Nanobody variants against the glutaminase subunit PtmA

The starting design is a 120-residue nanobody (VHH) modelled against PtmA, a glucosamine-6-P synthase glutaminase subunit from Campylobacterales.

Target sequence: MIKDKVVFIIGACGRIGSALSKACLEHNGKIIIADINEEKLSHLVLKLNNKERILSKKIDINDQKAIENCLKEAVLKFGKIDAFVNCAYPVSKDWGKIAYYEASYEQICESLNLHLASFIFVANTMVKFFKKQGFGNIINLSSIMGVYAPKFENYKGTSMQSSLEYSVIKAGINHLGVWLAKELFNTNIRVNSVAFGGIKDNQPQVFLDAYRRCCASKGMLDANDVCGTLIFLMSDYSKFITGQTIIVDDGWGL

Starting design: QLQLVETGGGLVKPGGSLRLSCVVSGFTISDHIMAWVRQAPGKELEWVSDIIASGGEAYYADSVKGRFTISTDNAKNTLYLQMSSLKPEDTAVYYCARDSDDDLVLYAYWGQGTQVTVSS

Predicted structure:
């Protein structure tokens, strides 16, 4: 589906990013994988064990010059970049630890800067590159929390809570894709988002059970469950899909 | 019964060299990713280098790149760290580690460590 397509993945060491990196290689793609954590990045490259099809770079997503240098190096190694996938999930220190109405103005601003501003900034950098290349494809990881209200009842009996800032940020990321896709008409550049449901990561069983009751089958997803949709959006089979938010939630939102 | 035993640490002057060894038993080093990780006094663990022992592909933290070389002798089931141009900031306990089968943990099996002190 993506044979010899060159895919640039930021946030590659996260749960979805690492699963996607492996899936791209299994489908005979070539990858540029970037993350701020050099230890996790080195380990991922070694586990994937395919250095001819991998370029890895330690990158802070807020360092535009580092991203631009990475793009140059990728073109030298692979000749092009077909798709960019933003898997970054930057969180503040207080993420998930306080009630939404207790967040200070400064904490809210920190969340917006780490997550939403980063997605905007990186997307703009990629648009500049793709305009020079004459084609491109941008895929942002979003969330069903950017599409639907939380089902607050599911949090009862747990210490978990839904973050207000996260929902607003992910809604903003969805609309970033709409705005850019329209602006990029006639450029051979497309922009889409994938709004995925919750990813299983040691949540309390009472929450997992409540979540599953809202879903069609398995409920909370594994990281691999999103990879098929992401690979489809990288491929030529989705070439007329742009400006869309594709939901992968096992029916949770219905 | 897995064992990783580090040796070769000691006191060395700045600019000097040391070679650390990690002798492994209970598993075959060539089947795994092996690493050196260090901990300076009062600091968190710092990854130094890792290697896929079967192929020899290796990576280094920016702080040691160009000065340290990781290698293996698969016949002796031994991991090495050749350290050169040592600096006072390299002072730490150096640990040998083996990769985990679990995605939640990068390295699951650790040696006891060997002290490296870089001082005038």
């Amino acid at each position: 589906m993506i044979k010899d397509k060159v895919v640039f993945i930021i946030g590659a060491c996260g749960r979805i990013g690492s699963a996607l990196s492996k899936a791209c290689l299994e489908h005979n793609g070539k990858i540029i994988i970037a993350d701020i954590n050099e230890e996790k990045l080195s380990h991922l490259v070694l586990k994937l064990n395919n250095k001819e099809r991998i370029l890895s770079k330690k990158i802070d997503i807020n360092d535009q010059k580092a991203i631009e240098n990475c793009l140059k190096e990728a073109v030298l190694k692979f000749g092009k970049i077909d798709a960019f996938v933003n898997c970054a999930y930057p969180v503040s220190k207080d993420w998930g630890k306080i009630a939404y109405y207790e967040a200070s103005y400064e904490q809210i601003c920190e969340s917006l800067n780490l997550h939403l501003a980063s997605f905007i900034f990186v997307a703009n950098t990629m648009v500049k590159f793709f305009k020079k290349q004459g084609f491109g494809n941008i895929i942002n990881l979003s969330s069903i929390m950017g599409v639907y209200a939380p089902k607050f009842e599911n949090y009862k009996g747990t210490s978990m809570q839904s973050s207000l800032e996260y929902s607003v940020i992910k809604a903003g990321i969805n609309h970033l894709g709409v705005w850019l896709a329209k602006e990029l008409f006639n450029t051979n550049i497309r922009v889409n988002s994938v709004a995925f449901g919750g990813i299983k990561d040691n949540q309390p069983q009472v929450f997992l059970d409540a979540y599953r009751r809202c879903c069609a089958s398995k409920g909370m997803l594994d990281a691999n469950d999103v990879c098929g949709t992401l690979i489809f959006l990288m491929s030529d089979y989705s070439k007329f899909i742009t400006g869309q938010t594709i939901i992968v939630d096992d029916g949770w939102g219905l | 019964q897995l064992q990783l035993v580090e040796t070769g640490g000691g006191l060395v002057k700045p600019g000097g060299s040391l070679r650390l060894s990690c002798v492994v038993s209970g598993f075959t080093i060539s089947d795994h990713i092996m690493a050196w990780v260090r901990q300076a006094p009062g600091k968190e663990l710092e990854w130094v280098s890792d290697i896929i022992a079967s192929g020899g592909e290796a990576y280094y933290a920016d702080s040691v790149k160009g000065r340290f070389t990781i290698s293996t002798d698969n016949a002796k089931n031994t991991l090495y760290l050749q350290m050169s141009s040592l600096k006072p900031e390299d002072t730490a306990v150096y640990y040998c580690a083996r990769d985990s089968d679990d995605d939640l943990v990068l390295y699951a099996y650790w040696g006891q460590g060997t002290q490296v002190t870089v001082s005038s």

Numbering is sequential along each chain and follows no antibody scheme. All structures and binding effects here are computed estimates that await experimental confirmation.

The binder sits mainly on one target helix. In CDR1, Ile33 rests on target Leu46 and Lys47. In CDR2, Asp50, Ile52, Glu57 and Tyr59 surround target Leu46, while CDR3 residues Leu106 and Tyr107 meet target His43. From the framework, Trp47 covers target Glu38, Glu39 and Ser42, and Asp62 pairs with target Lys58. Each edit is made to the running best binder and carried forward only if predicted binding improves.

1. The edit p.Glu57Lys reverses the charge of a CDR2 residue lying against target Leu46 and Lys51. Grafting it onto the starting design loosens the predicted grip. No reliable pose emerges, but repulsion from target Lys51 is a plausible cause.

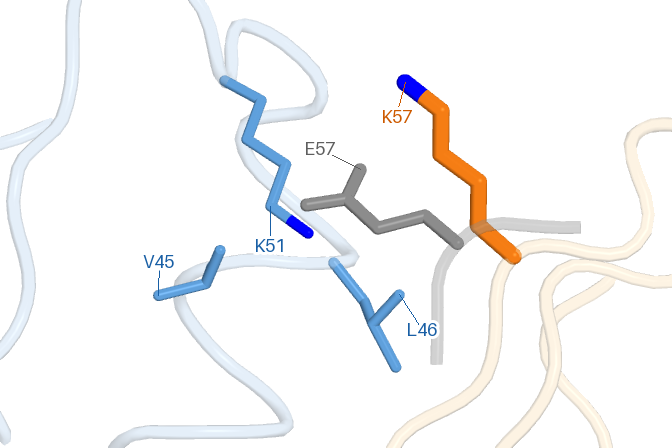
Binder edit p.Glu57Lys, with the old side chain gray, the new one orange, and target Val45, Leu46 and Lys51 blue. These views use one predicted model apiece and draw its polar contacts as dashes; a bond that most other predictions lack is treated as absent in the text.

2. In CDR3, p.Leu104Asp puts an acid in place of a leucine that grazes target Arg15 and Asn202. If it is made, binding is likely to be better, and this design becomes the running best. Asp104 forms a salt bridge with target Arg15, so the gain probably comes from trading a marginal contact for a charge pair.

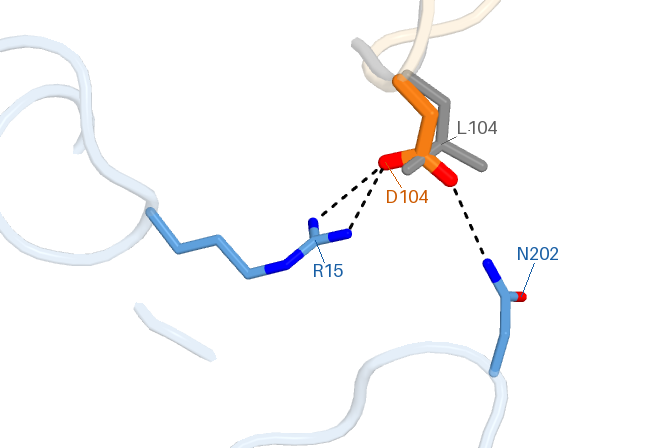
Binder edit p.Leu104Asp with target Arg15 and Asn202.

3. The edit p.Leu106Gln gives a polar amide to the CDR3 position resting on target Glu39, Lys40 and His43. With it installed, the nanobody is expected to prove a far inferior binder. Its placement is uncertain; leucine may be the better match for the nonpolar parts of those target side chains.

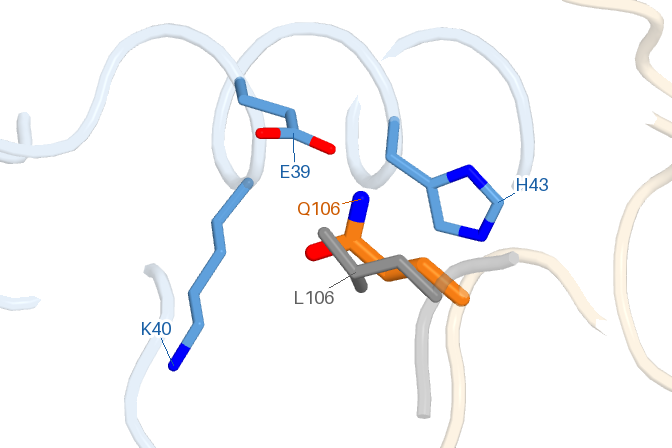
Binder edit p.Leu106Gln with target Glu39, Lys40 and His43.

4. In CDR2, p.Ile51Phe enlarges a residue that only brushes target Leu46. This variant is predicted to bind much worse. It has no dependable pose, and so small a contact does not explain the loss, though the ring might disturb the binder's own packing.

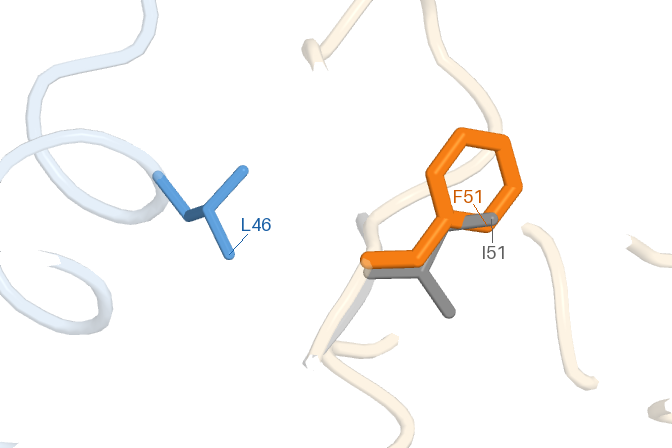
Binder edit p.Ile51Phe with target Leu46.

5. The edit p.Ile33Glu introduces a charge where CDR1 leans on target Leu46 and Lys47. Grafting it onto the running best greatly loosens the modelled grip. No clear pose results, but burying a carboxylate against leucine probably costs more than the nearby lysine could repay.

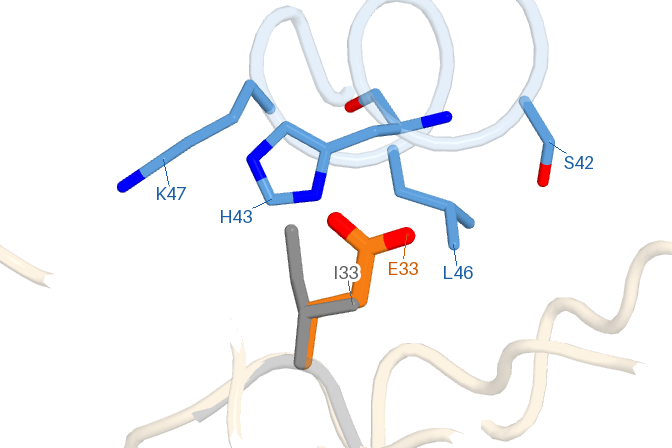
Binder edit p.Ile33Glu, laid onto the earlier design's pose, with target Ser42, His43, Leu46 and Lys47.

6. In CDR3, p.Asp104Ser replaces the salt-bridge partner of target Arg15 with a small neutral residue. If it is made, binding is likely to be far poorer. The complex cannot be modelled with confidence. Since both serine and leucine trail aspartate, the negative charge appears to be what matters.

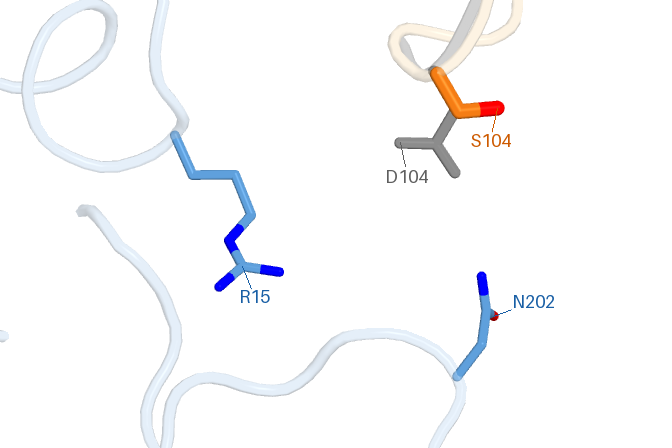
Binder edit p.Asp104Ser with target Arg15 and Asn202.

7. The edit p.Ile33Tyr brings an aromatic ring to the CDR1 contact with target Leu46 and Lys47. With it installed, the design is predicted to be a much inferior binder. No trustworthy pose is found. Taken with the glutamate result, this suggests that the site needs a side chain both nonpolar and compact.

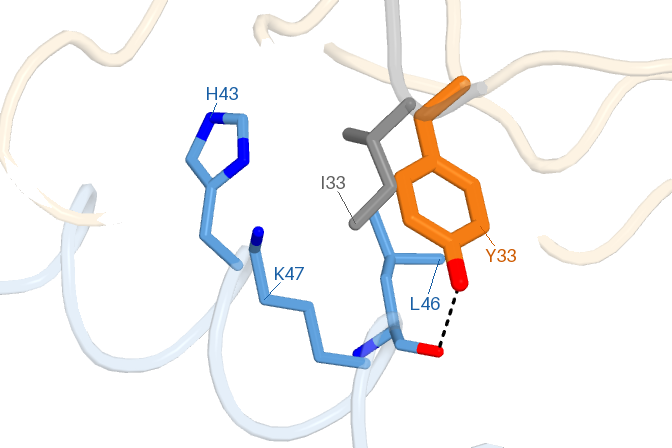
Binder edit p.Ile33Tyr with target His43, Leu46 and Lys47.

8. In CDR2, p.Glu57Leu removes the charge beside target Leu46 and Lys51. The computed result is that this variant binds worse. Leu57 keeps the contact with target Leu46 but loses Lys51, while binder Tyr107 picks up target Glu39. An acid near that lysine seems preferable to either a neutral or a positive side chain.

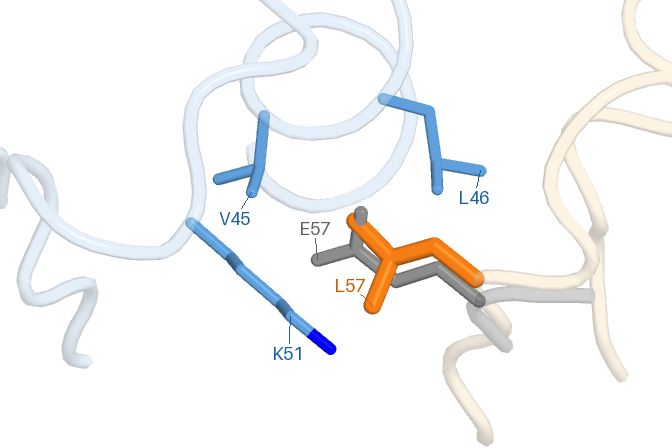
Binder edit p.Glu57Leu with target Val45, Leu46 and Lys51.

9. The edit p.Asp50Thr alters a CDR2 residue that hydrogen-bonds to target Ser42 and touches Leu46. Grafting it onto the running best sharply weakens the predicted grip. The pose is unresolved; threonine's short, branched side chain may fail to reproduce the hydrogen bond or fit the space.

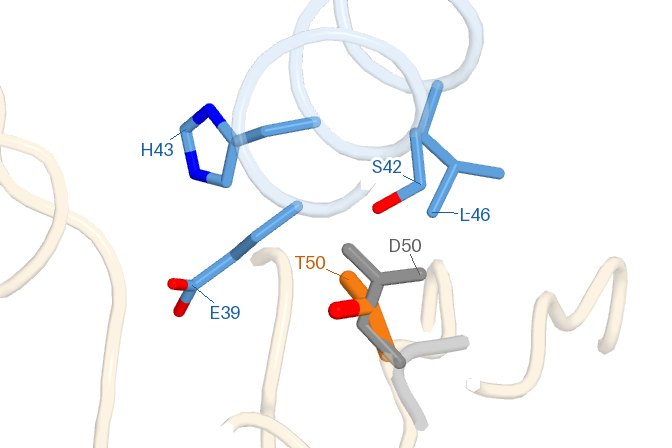
Binder edit p.Asp50Thr with target Glu39, Ser42, His43 and Leu46.

10. In CDR2, p.Ile52Leu moves the branch point of a side chain that, in the running best, contacts only target Leu46. If it is made, binding is likely to be better, so it is kept alongside Asp104. Leu52 reaches both target Leu46 and Asn49, although binder Glu57 loses touch with target Lys51. The two isomers are similarly hydrophobic, which points to shape as the reason.

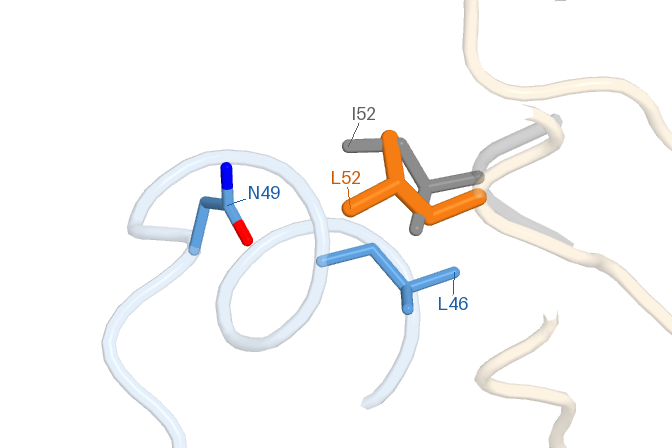
Binder edit p.Ile52Leu with target Leu46 and Asn49.

11. The edit p.Leu106Gly removes the CDR3 side chain spanning target Glu39, Lys40 and His43. With it installed, the nanobody is expected to be a far inferior binder. Gly106 only skims target His43, while binder Glu57 regains target Lys51. Lost packing, and perhaps a more flexible loop, would account for the drop.

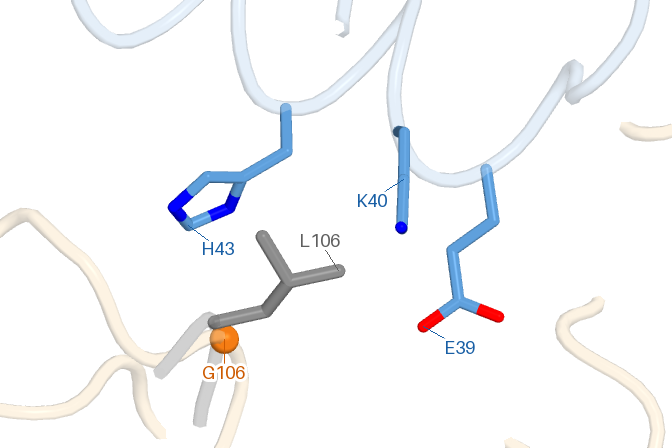
Binder edit p.Leu106Gly with target Glu39, Lys40 and His43.

12. At the same position, p.Leu106Glu sets an acid where leucine meets target Glu39, Lys40 and His43. The prediction for this variant is weaker binding. Glu106 still lies against target Lys40 and His43, and binder Glu57 again reaches target Lys51. However, the new carboxylate is close to target Glu39, and the two probably repel.

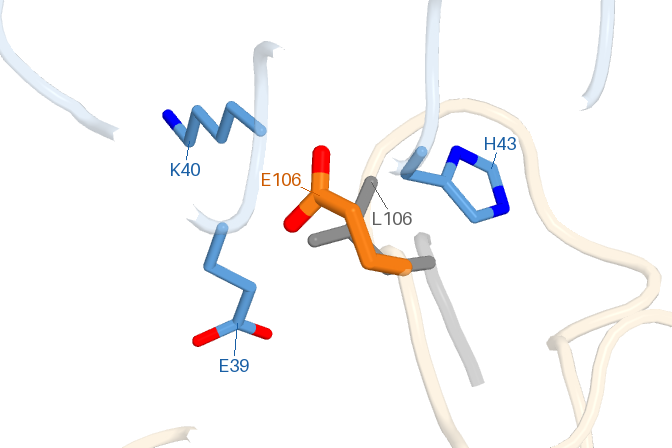
Binder edit p.Leu106Glu with target Glu39, Lys40 and His43.

13. The edit p.Ser100Arg adds a long, positive side chain at a CDR3 position with no lasting target contact. Grafting it onto the running best loosens the computed grip. Arg100 finds no steady partner on the target either, but binder Asp103 replaces Asp104 in the salt bridge to target Arg15. Binder Asp101 also pairs with target Lys47, and binder Glu57 touches target Lys51. The loop seems to rearrange at a cost that these new contacts do not cover.

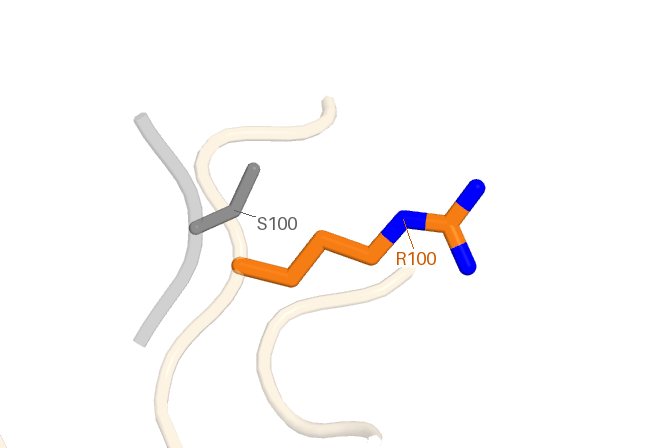
Binder edit p.Ser100Arg, with no target residue near enough to draw.

14. In CDR2, p.Gly55Thr adds a side chain where glycine makes no consistent contact with the target. If it is made, binding is likely to be better, and it joins Leu52 and Asp104 in the running best. Thr55 lightly touches target Asn49, and binder Glu57 returns to target Lys51. These modest changes explain little alone, though threonine may also steady the loop.

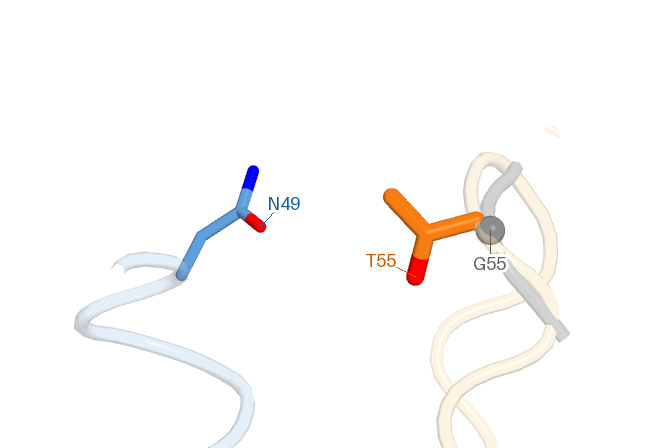
Binder edit p.Gly55Thr with target Asn49.

15. The edit p.Asp50Leu puts a nonpolar residue where CDR2 hydrogen-bonds to target Ser42 and contacts Leu46. With it installed, the design is predicted to be an inferior binder. Leu50 sits against target Ser42 and His43 without the hydrogen bond. Binder Asp62 loses its bonds to target Glu38 and Lys58, while binder Lys65 pairs with that glutamate. Binder Tyr107 gives up packing against target His43 and bonds to target Glu39, and binder Ile33 now meets the histidine. Aspartate's hydrogen bond may therefore help to align the wider interface.

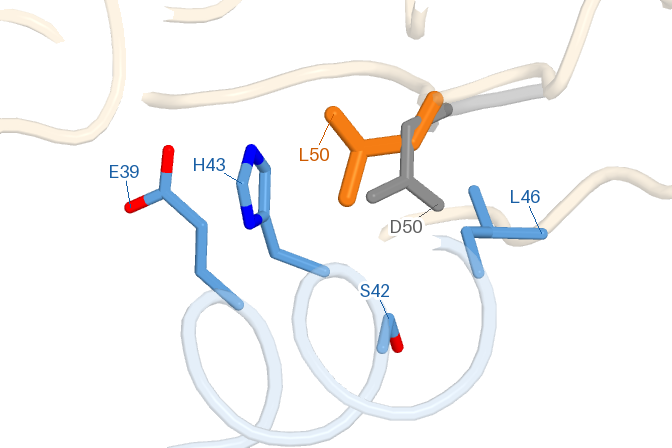
Binder edit p.Asp50Leu with target Glu39, Ser42, His43 and Leu46.

16. In CDR3, p.Leu106Asn swaps the leucine on target Glu39, Lys40 and His43 for a polar residue of similar size. This variant is expected to bind worse. Asn106 retains only target His43, in keeping with a preference for nonpolar packing here.

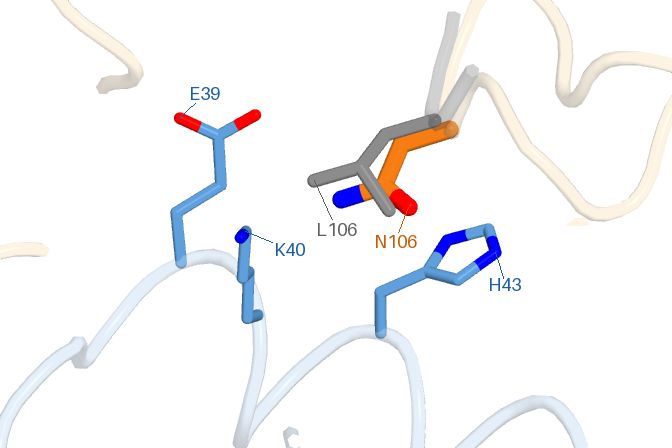
Binder edit p.Leu106Asn with target Glu39, Lys40 and His43.

17. The edit p.Ser100His places a ring at the CDR3 position where serine has no stable target contact. Grafting it onto the running best loosens the predicted grip. His100 also makes no steady contact, so the interface offers no explanation. As with arginine, added bulk may disturb the loop.

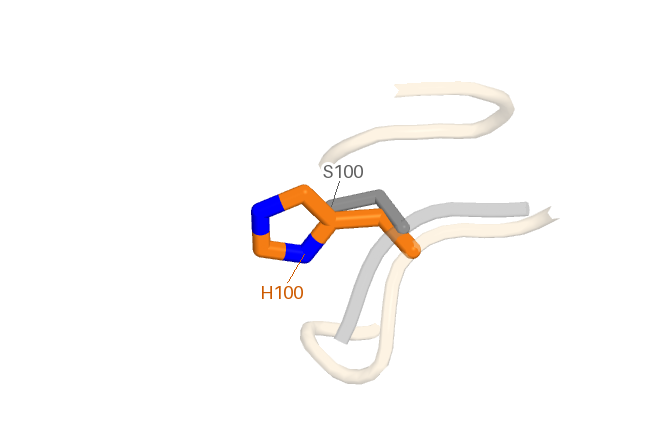
Binder edit p.Ser100His, with no target residue near enough to draw.

The overall best is design 14, which carries p.Ile52Leu, p.Gly55Thr and p.Leu104Asp. It is predicted to bind far better than the start, and its confidently modelled interface also includes a salt bridge from binder Asp103 to target Lys47.

Final design: QLQLVETGGGLVKPGGSLRLSCVVSGFTISDHIMAWVRQAPGKELEWVSDILASTGEAYYADSVKGRFTISTDNAKNTLYLQMSSLKPEDTAVYYCARDSDDDDVLYAYWGQGTQVTVSS

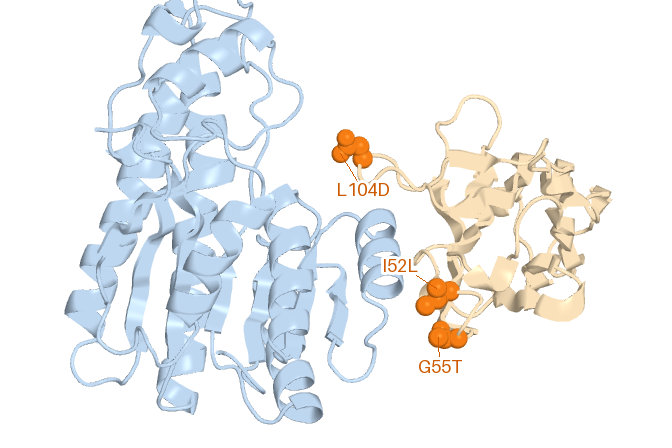
The final complex, with the target pale blue, the binder pale orange, and side chains that differ from the start as orange spheres.

Against this target, the predictions favor medium-sized aliphatic side chains along the helix: binder Ile33 and Leu52 around target Leu46, and binder Leu106 across target Glu39, Lys40 and His43. The binder's Trp47, Tyr59, Asp62 and Tyr107 also carry the modelled interface, though no edit tests them.

They also favor well-placed acids, with binder Asp50 bonding to target Ser42, binder Glu57 beside target Lys51, and binder Asp104 paired with target Arg15. At the edge of the site, threonine is preferred to glycine at binder position 55.

The binder changes to avoid, on these predictions, are polar residues or glycine at 106, an acid or a large ring at 33, and loss of the acids at 50, 57 or 104. Extra bulk at 51 or 100 is also disfavored, even though those positions have little or no contact with the target.